Point mutations in a minibinder against a DUF2789 protein

The target is a DUF2789 domain-containing protein from Pseudomonadota.

Target sequence: MMIDGERNINMLFEQMGMDSDDASIEAFIQNHQLPQSVELSDAPFWSDSQRKFLKDEYHADAGWIEIIDELNTLLHKDAMDAQKLTK

Starting binder sequence: SKVLTEEEEKELLKVLKKLVKMREEGKIARTIIFQTIKEFLEERGYKISKAGERILRRALRKALYYNDPETYKEFLQQAKKVVQ

This is the structural model for those sequences.
């Protein structure tokens, strides 16, 4: 059984082969905001292996799903903020 | 103790159906759908624990996949259980 509190977004970035320090993650999130209509796993900036990992973890309900959901939310923050302003 | 009113349940179902249609049309990502539903509930004074969010996300995933009355009913039942 995975302990949810042991995994975090830094570990997800490391798992995906990306720079995983807090500053790099913040910069990634700011620079890769996704439109309202674009699913996380369909974003154009993933490598093929990164995209496969995201899709496999999401469908398998694996131990990363909560962290992937967190990243998904962070990458759509601007879209969510824009939605609030137009409603 | 706070529970969804009949009116809030009807509004939530309307919101859910609109968002599911937008998802089917490729106009909205699934995480936007969940966050919109979460905000709908929070604006009305409800809170959802982290465990409740997991339950609700799973129910939403079923509703988006099957898009039928039974899974919408199940989603509403789970929403009623997880709100505080």
């Amino acid at each position: 059984m995975m302990i949810d509190g042991e995994r975090n977004i830094n570990m997800l970035f490391e798992q995906m082969g990306m720079d995983s320090d807090d500053a790099s993650i913040e910069a990634f999130i700011q620079n890769h905001q996704l439109p309202q209509s674009v699913e996380l796993s369909d974003a154009p900036f993933w490598s093929d292996s990164q995209r496969k990992f995201l899709k496999d973890e999401y469908h398998a309900d694996a131990g990363w799903i909560e962290i992937i959901d967190e990243l998904n939310t962070l990458l759509h923050k601007d879209a969510m903020d824009a939605q609030k302003l137009t409603k | 103790s706070k529970v969804l009113t009949e009116e809030e349940e009807k509004e939530l179902l309307k919101v859910l159906k609109k968002l599911v249609k937008m998802r089917e049309e490729g106009k909205i990502a699934r995480t936007i759908i969940f966050q919109t539903i979460k905000e709908f509930l929070e604006e009305r004074g409800y809170k959802i624990s982290k465990a409740g969010e997991r339950i609700l996300r799973r129910a939403l995933r079923k509703a988006l996949y099957y898009n039928d009355p039974e899974t919408y009913k199940e989603f509403l039942q789970q929403a009623k259980k997880v709100v505080q």

All structures and binding effects described here are computed estimates, and none has been tested by experiment.

The first candidate changes R to M at position 30, in the binder's second helix, and its predicted affinity is much higher. The starting design cannot be placed reliably on the target, whereas this one adopts a defined pose, with the M30 backbone hydrogen bonding to target E39. A backbone bond does not explain a side-chain preference, but an uncharged residue may be easier to accommodate here than arginine. This candidate becomes the incumbent, the design on which further mutations are made.

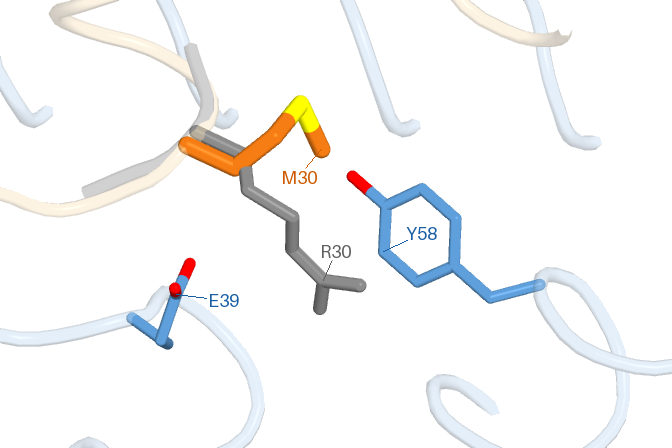
R to M at position 30, with the old side chain in gray, the new one in orange and target E39 and Y58 in blue. In every panel, a dashed line is a polar contact in that particular model; the text goes by what most predictions agree on, which may be fewer bonds.

Changing R to N at position 58, in the third helix, is predicted to be harmful. Binder R58 forms a salt bridge with target D61, while the shorter, neutral asparagine finds no lasting partner. Nearby, binder R54 loses its packing against target E66, R57 its hydrogen bond to target T73, and R61 its salt bridge to target D69. The incumbent stands.

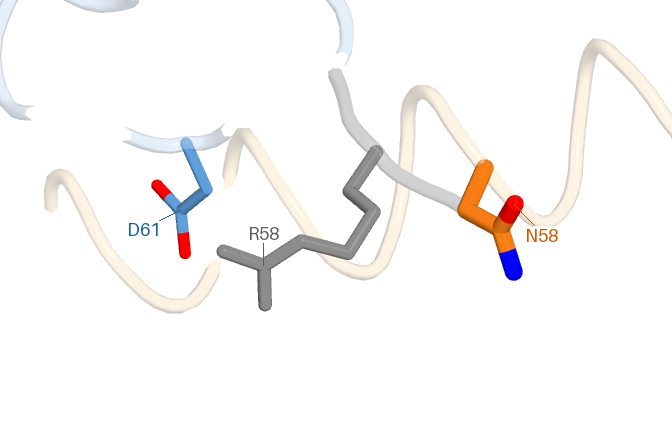
R to N at position 58, with target D61.

With R to K at position 57, in the same helix, the binder is predicted to bind more weakly. The arginine lies against target D69, pairs with its charge and hydrogen bonds to target T73. Lysine only grazes D69, and binder R61 also comes away from target Y58. Positive charge alone appears insufficient without arginine's reach and broad guanidinium group, and R57 is retained.

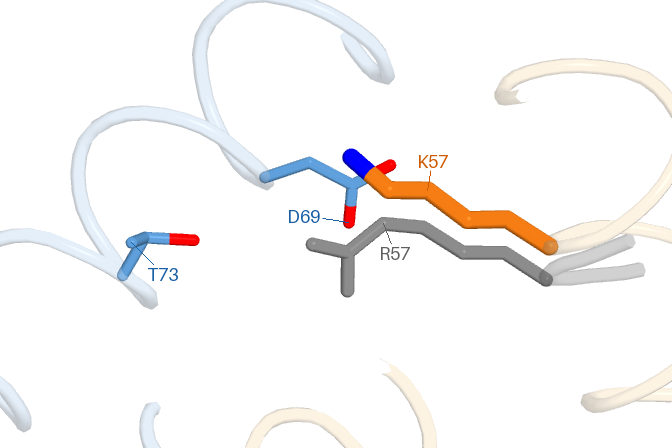
R to K at position 57, with target D69 and T73.

Predicted affinity is lower for R to M at position 58, and the mutation is dropped. Methionine, like asparagine, gives up the salt bridge to target D61 and makes no stable contact. Binder R61 gains a hydrogen bond to target Y58, but R54 again loses its packing on target E66 and R57 its bond to target T73. Since both a polar and a hydrophobic replacement fall short, the charge probably matters.

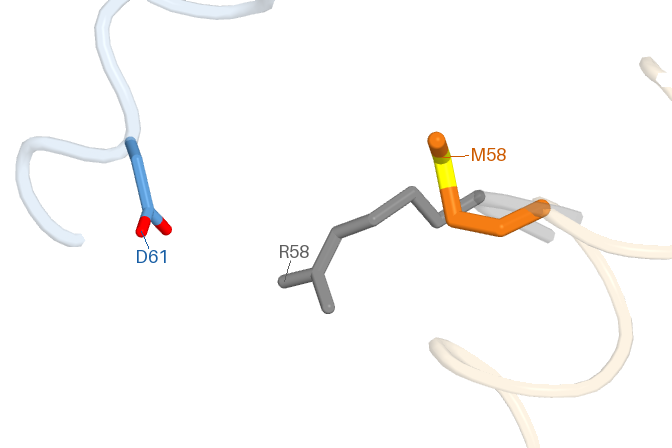
R to M at position 58, with target D61.

A candidate carrying A to S at position 29, in the loop before the second helix, is predicted to bind more tightly. Serine preserves alanine's main-chain hydrogen bond with target Q36 and its packing against target E39, and adds hydrogen bonds to the Q36 backbone and target H76. Its small hydroxyl seems well suited to these polar partners. Binder M30 also settles against target Y58, while R57 loses its bond to target T73. This candidate is the new incumbent.

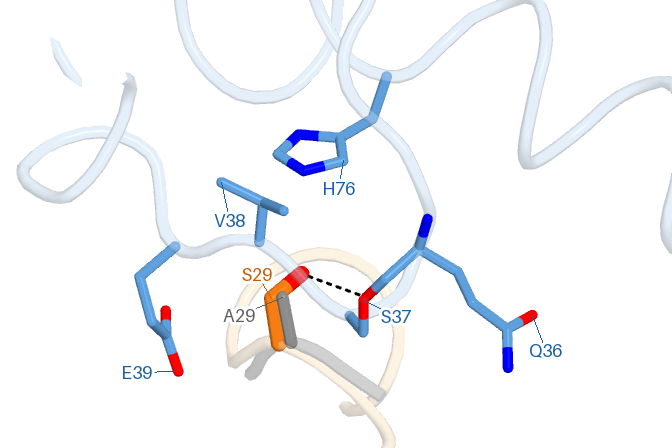
A to S at position 29, with target Q36, S37, V38, E39 and H76.

The mutation E to D at position 39 of the binder's second helix is predicted to be harmless but brings no gain. Glutamate only brushes target Q83 and K84, and aspartate only K84, so shortening the side chain has little to disturb. The incumbent is unchanged.

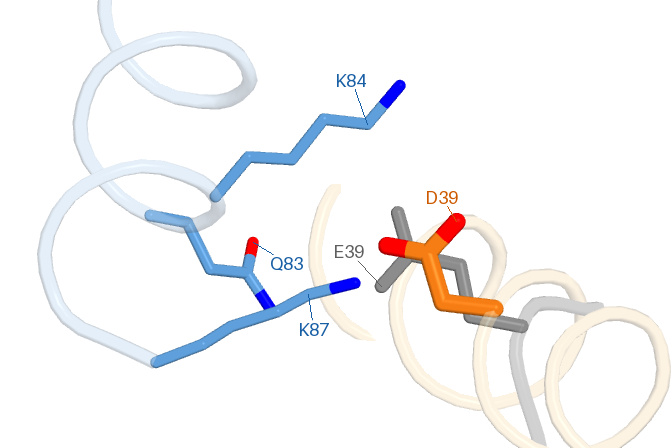
E to D at binder position 39, with target Q83, K84 and K87.

For Q to M at position 35, also in the second helix, predicted affinity is lower. Methionine keeps glutamine's packing against target M80 and extends it to target T73, while binder T31 and R57 gain hydrogen bonds to target N72 and T73, respectively. However, binder S29 loses its bond to target H76, and M30 leaves target Y58. These losses may outweigh the additions, and Q35 stays.

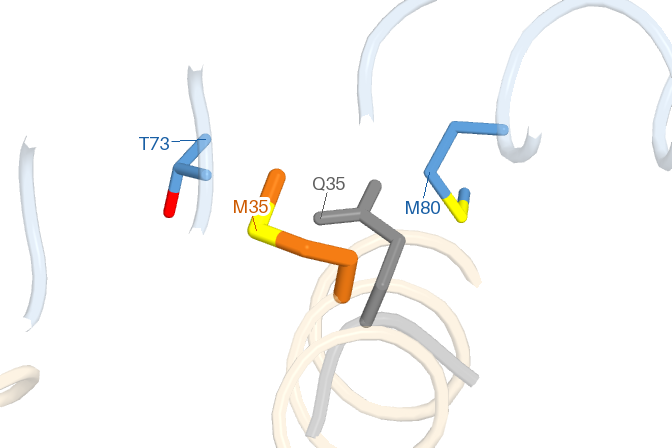
Q to M at position 35, with target T73 and M80.

The loop mutation I to N at position 28 is predicted to be harmful and is not kept. Isoleucine sits loosely near target Q36, S37 and E39, whereas asparagine rests against Q36 and hydrogen bonds to it. Once more, binder S29 loses its bond to target H76 and M30 its contact with target Y58, suggesting that the new bond pulls the loop out of a more favorable arrangement.

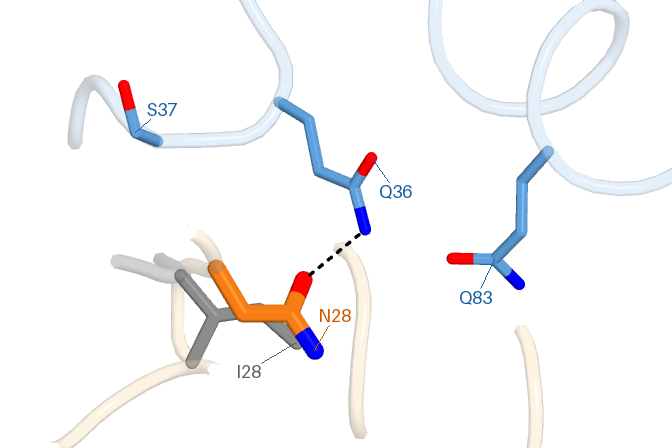
I to N at position 28, with target Q36, S37 and Q83.

After a change of R to W at position 54, in the third helix, the binder is predicted to bind far more weakly. Arginine lies against target E66 and forms a salt bridge with it, but the tryptophan variant yields no reliable complex. Lost charge or the bulk of the ring could be responsible, and without a pose the two cannot be separated. The incumbent keeps R54.

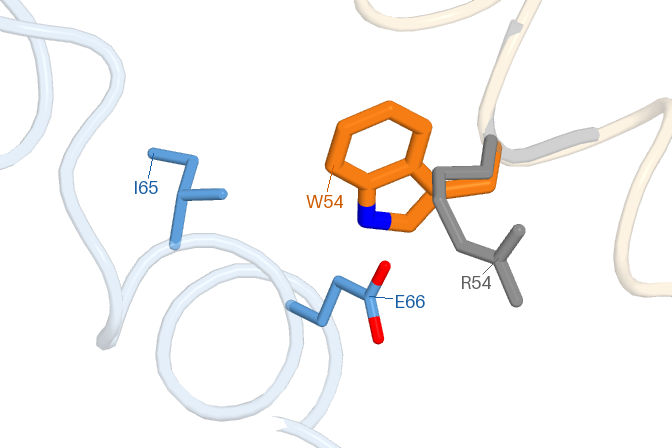
R to W at position 54, overlaid on the earlier design's pose, with target I65 and E66.

Changing T to P at position 31, near the start of the second helix, is predicted to be helpful. Threonine contacts target N72 and H76, and proline adds target T73. Proline is often well tolerated in a helix's first turn, where its rigid ring may both steady the backbone and fit the target surface. Binder I32 shifts from target H76 to A79, M30 leaves target Y58, and R54 loses its salt bridge to target E66, so those earlier contacts appear dispensable. The candidate takes over as incumbent.

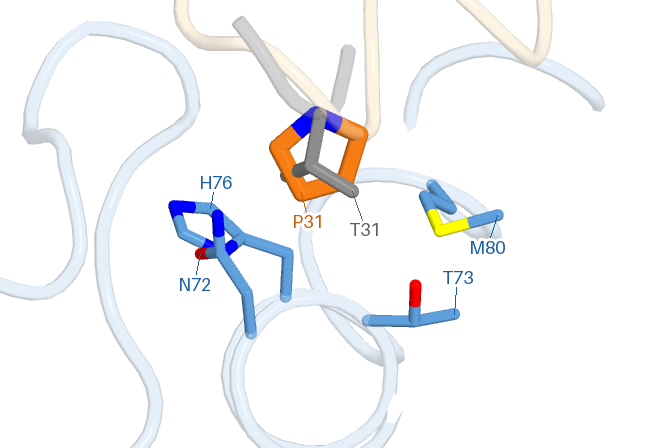
T to P at position 31, with target N72, T73, H76 and M80.

With R to S at position 61, in the third helix, predicted affinity is much lower. Arginine lies against target Y58 and I65 while forming salt bridges with target D61 and D69. Serine reaches only Y58, through packing and a hydrogen bond. This site seems to need a long side chain offering both nonpolar surface and positive charge, and R61 remains.

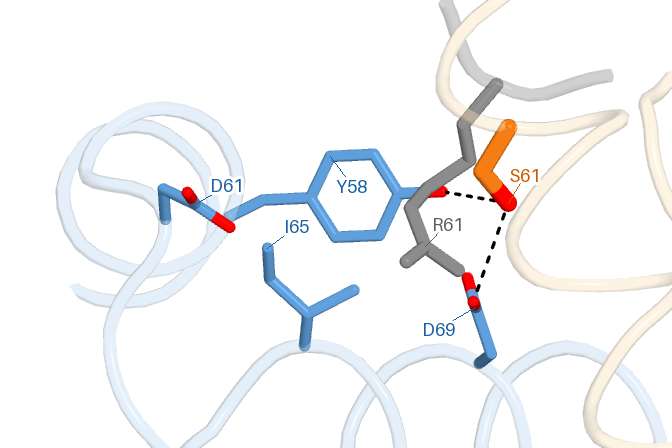
R to S at binder position 61, with target Y58, D61, I65 and D69.

The candidate with I to M at position 32, in the second helix, is predicted to bind about as tightly as the incumbent. Methionine retains isoleucine's contacts with target Q36, A79 and M80 and adds H76 and Q83. Binder E39 gains a hydrogen bond to target Q83 and E43 a salt bridge to target K87, while P31 loses touch with target T73. The wider footprint brings no advantage, so I32 stays.

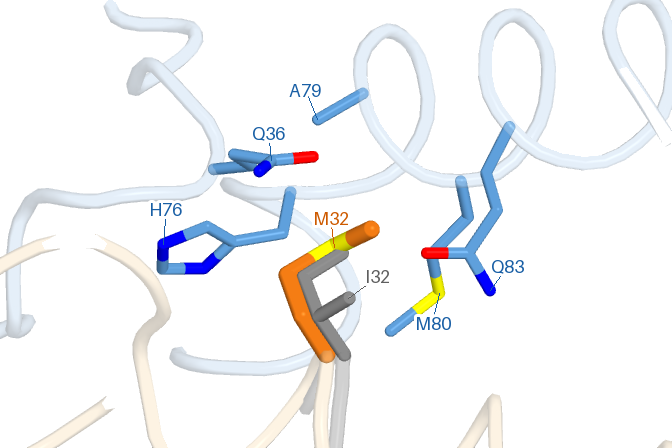
I to M at position 32, with target Q36, H76, A79, M80 and Q83.

One helical turn along, T to N at position 36 leaves predicted affinity essentially unchanged. Asparagine turns a marginal contact with target Q83 into a hydrogen bond, which may do little more than replace bonds to water. The mutation is not adopted.

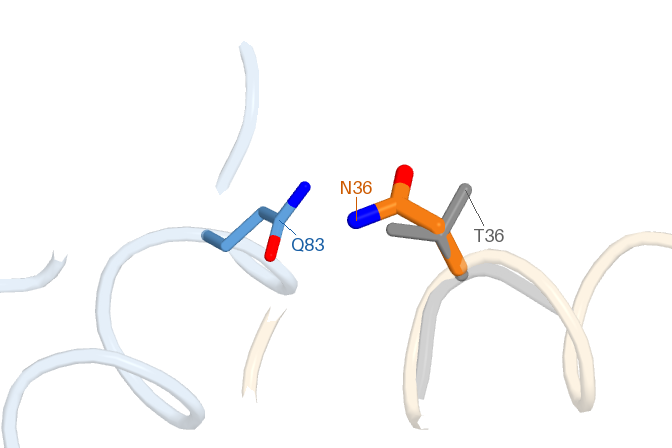
T to N at position 36, with target Q83.

In the loop, G to S at position 26 is predicted to be harmless, without displacing the incumbent. Either residue only skims target S37. Binder S29 gains packing against target H76 and R61 loses its salt bridge to target D61, shifts that may be minor or may offset each other.

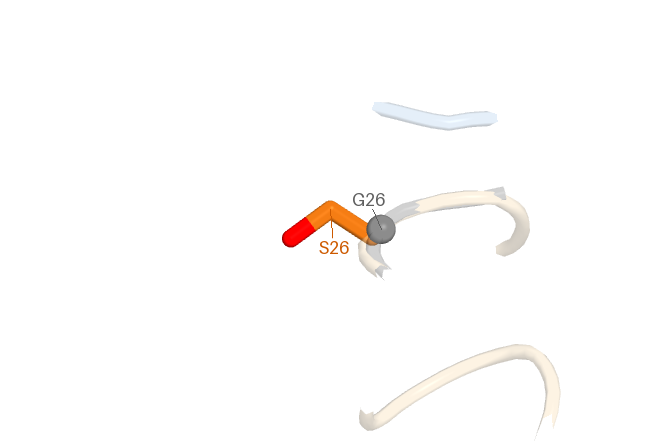
G to S at position 26, with no target residue near enough to be drawn.

Mutating I to F at position 32 gives a candidate predicted to bind more weakly, and it is set aside. Phenylalanine adds target H76 and Q83 to isoleucine's partners, just as methionine does, so the contacts do not explain their different outcomes. A rigid aromatic ring may fit this surface less comfortably than an aliphatic chain.

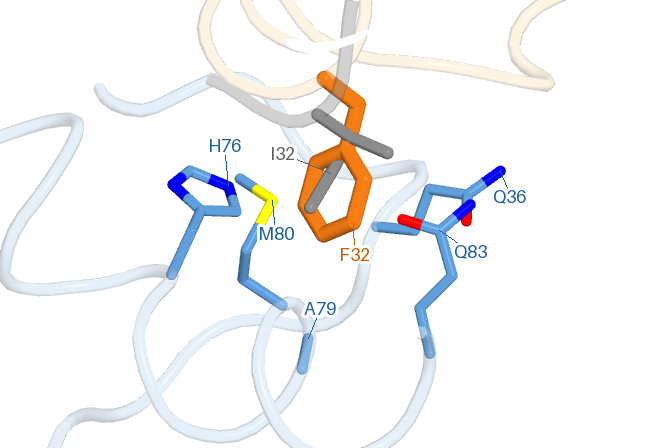
I to F at position 32, with target Q36, H76, A79, M80 and Q83.

Predicted affinity is lower with P to N at position 31. Asparagine hydrogen bonds to target T73, H76 and the N72 backbone, but packs only against N72. Binder M30 regains target Y58 and Q35 bonds to target T73, while I32 moves from target A79 back to H76 and Y65 leaves target H59. The added polar bonds apparently cannot replace proline's shape and rigidity, and the incumbent holds.

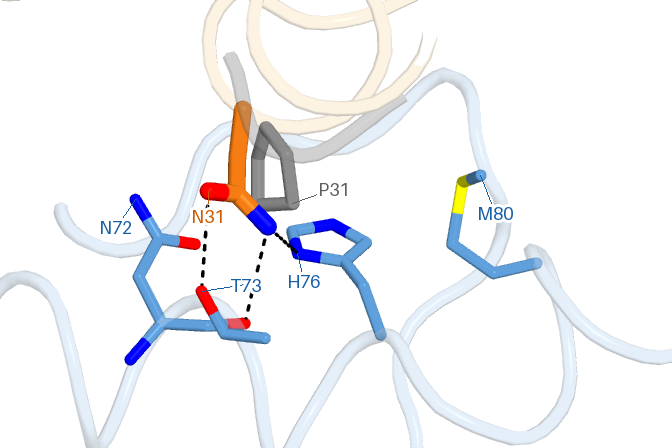
P to N at position 31, with target N72, T73, H76 and M80.

The mutation P to L at position 31 is predicted to be very harmful. Leucine touches target N72 and H76 but not T73. Binder S29 loses its bond to target H76 and I32 its packing against target A79 and M80, and new contacts from binder I28, M30 and R54 do not compensate. With threonine, asparagine and leucine all trailing proline, its compact ring probably matters more than hydrophobicity. P31 is kept.

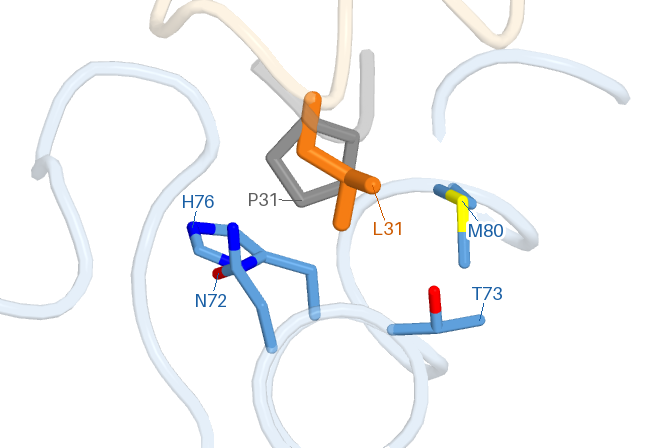
P to L at position 31, with target N72, T73, H76 and M80.

A change of Q to E at position 35 makes no clear difference to predicted affinity. Glutamate still rests against target M80 but trades a hydrogen bond to that residue's backbone for a salt bridge with target K84, and binder E43 pairs with target K87. These charge pairs may merely balance the lost bond, and the incumbent remains.

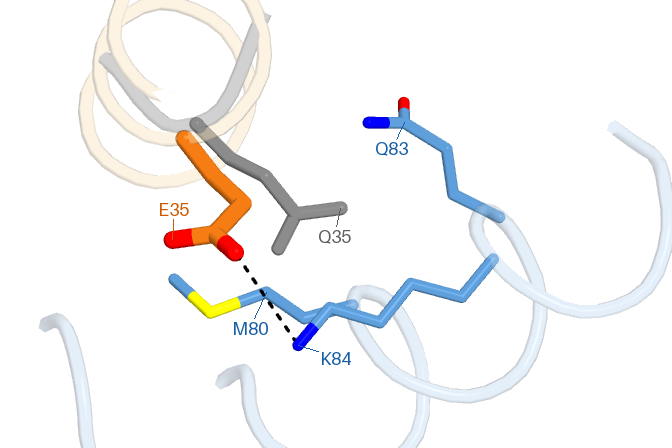
Q to E at position 35, with target M80, Q83 and K84.

In the first helix, R to Y at position 23 is predicted to be harmless, though no improvement. Tyrosine replaces the salt bridge to target E39 with packing against the same residue, and binder S29 gains packing against target H76. The two arrangements seem comparable, and R23 stays.

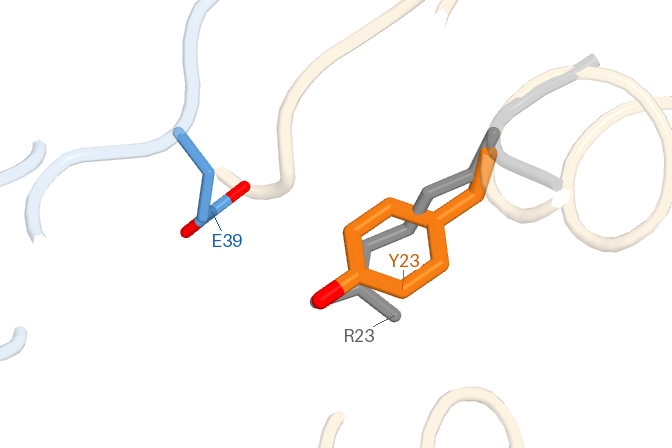
R to Y at position 23, with target E39.

The best design overall combines A to S at position 29, R to M at position 30 and T to P at position 31. Its interface is modeled with confidence, and its predicted affinity is much higher than that of the starting design.

Final binder sequence: SKVLTEEEEKELLKVLKKLVKMREEGKISMPIIFQTIKEFLEERGYKISKAGERILRRALRKALYYNDPETYKEFLQQAKKVVQ

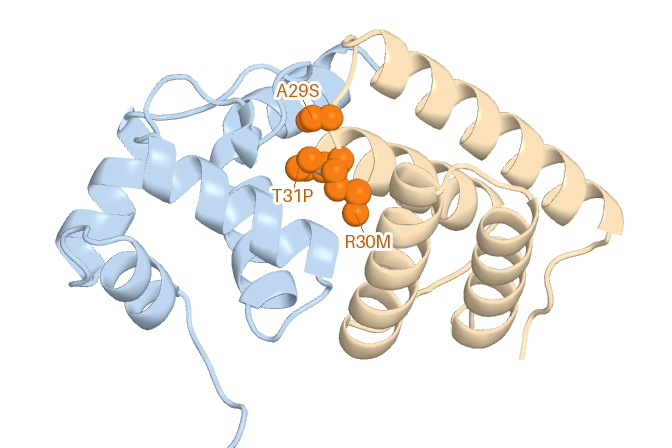
The whole final complex, with the target in pale blue, the binder in pale orange and side chains that differ from the start as orange spheres.

For this target, the predictions favor a binder that engages two patches. At the first, the binder's loop and second helix meet target Q36, E39 and the helical face from N72 to M80. The preferred binder residues are a small hydrogen-bonding serine at 29, methionine rather than arginine at 30, proline at 31, an aliphatic isoleucine or methionine at 32, and a polar glutamine or glutamate at 35. The second patch is acidic, centered on target D61 and D69, and favors arginines at binder positions 57, 58 and 61, with binder Y65 lying against target H59. Arginine is also strongly preferred to tryptophan at 54, although its salt bridge is absent from the final model.

The predictions argue against replacing those arginines, even with lysine at 57, and against asparagine or leucine at 31 and phenylalanine at 32. They also disfavor asparagine at 28 and methionine at 35, both of which cost binder S29 its bond to target H76. Binder positions 23, 26, 36 and 39 tolerate the substitutions tried, and extra contacts with target Q83, K84 and K87 bring no predicted gain in affinity.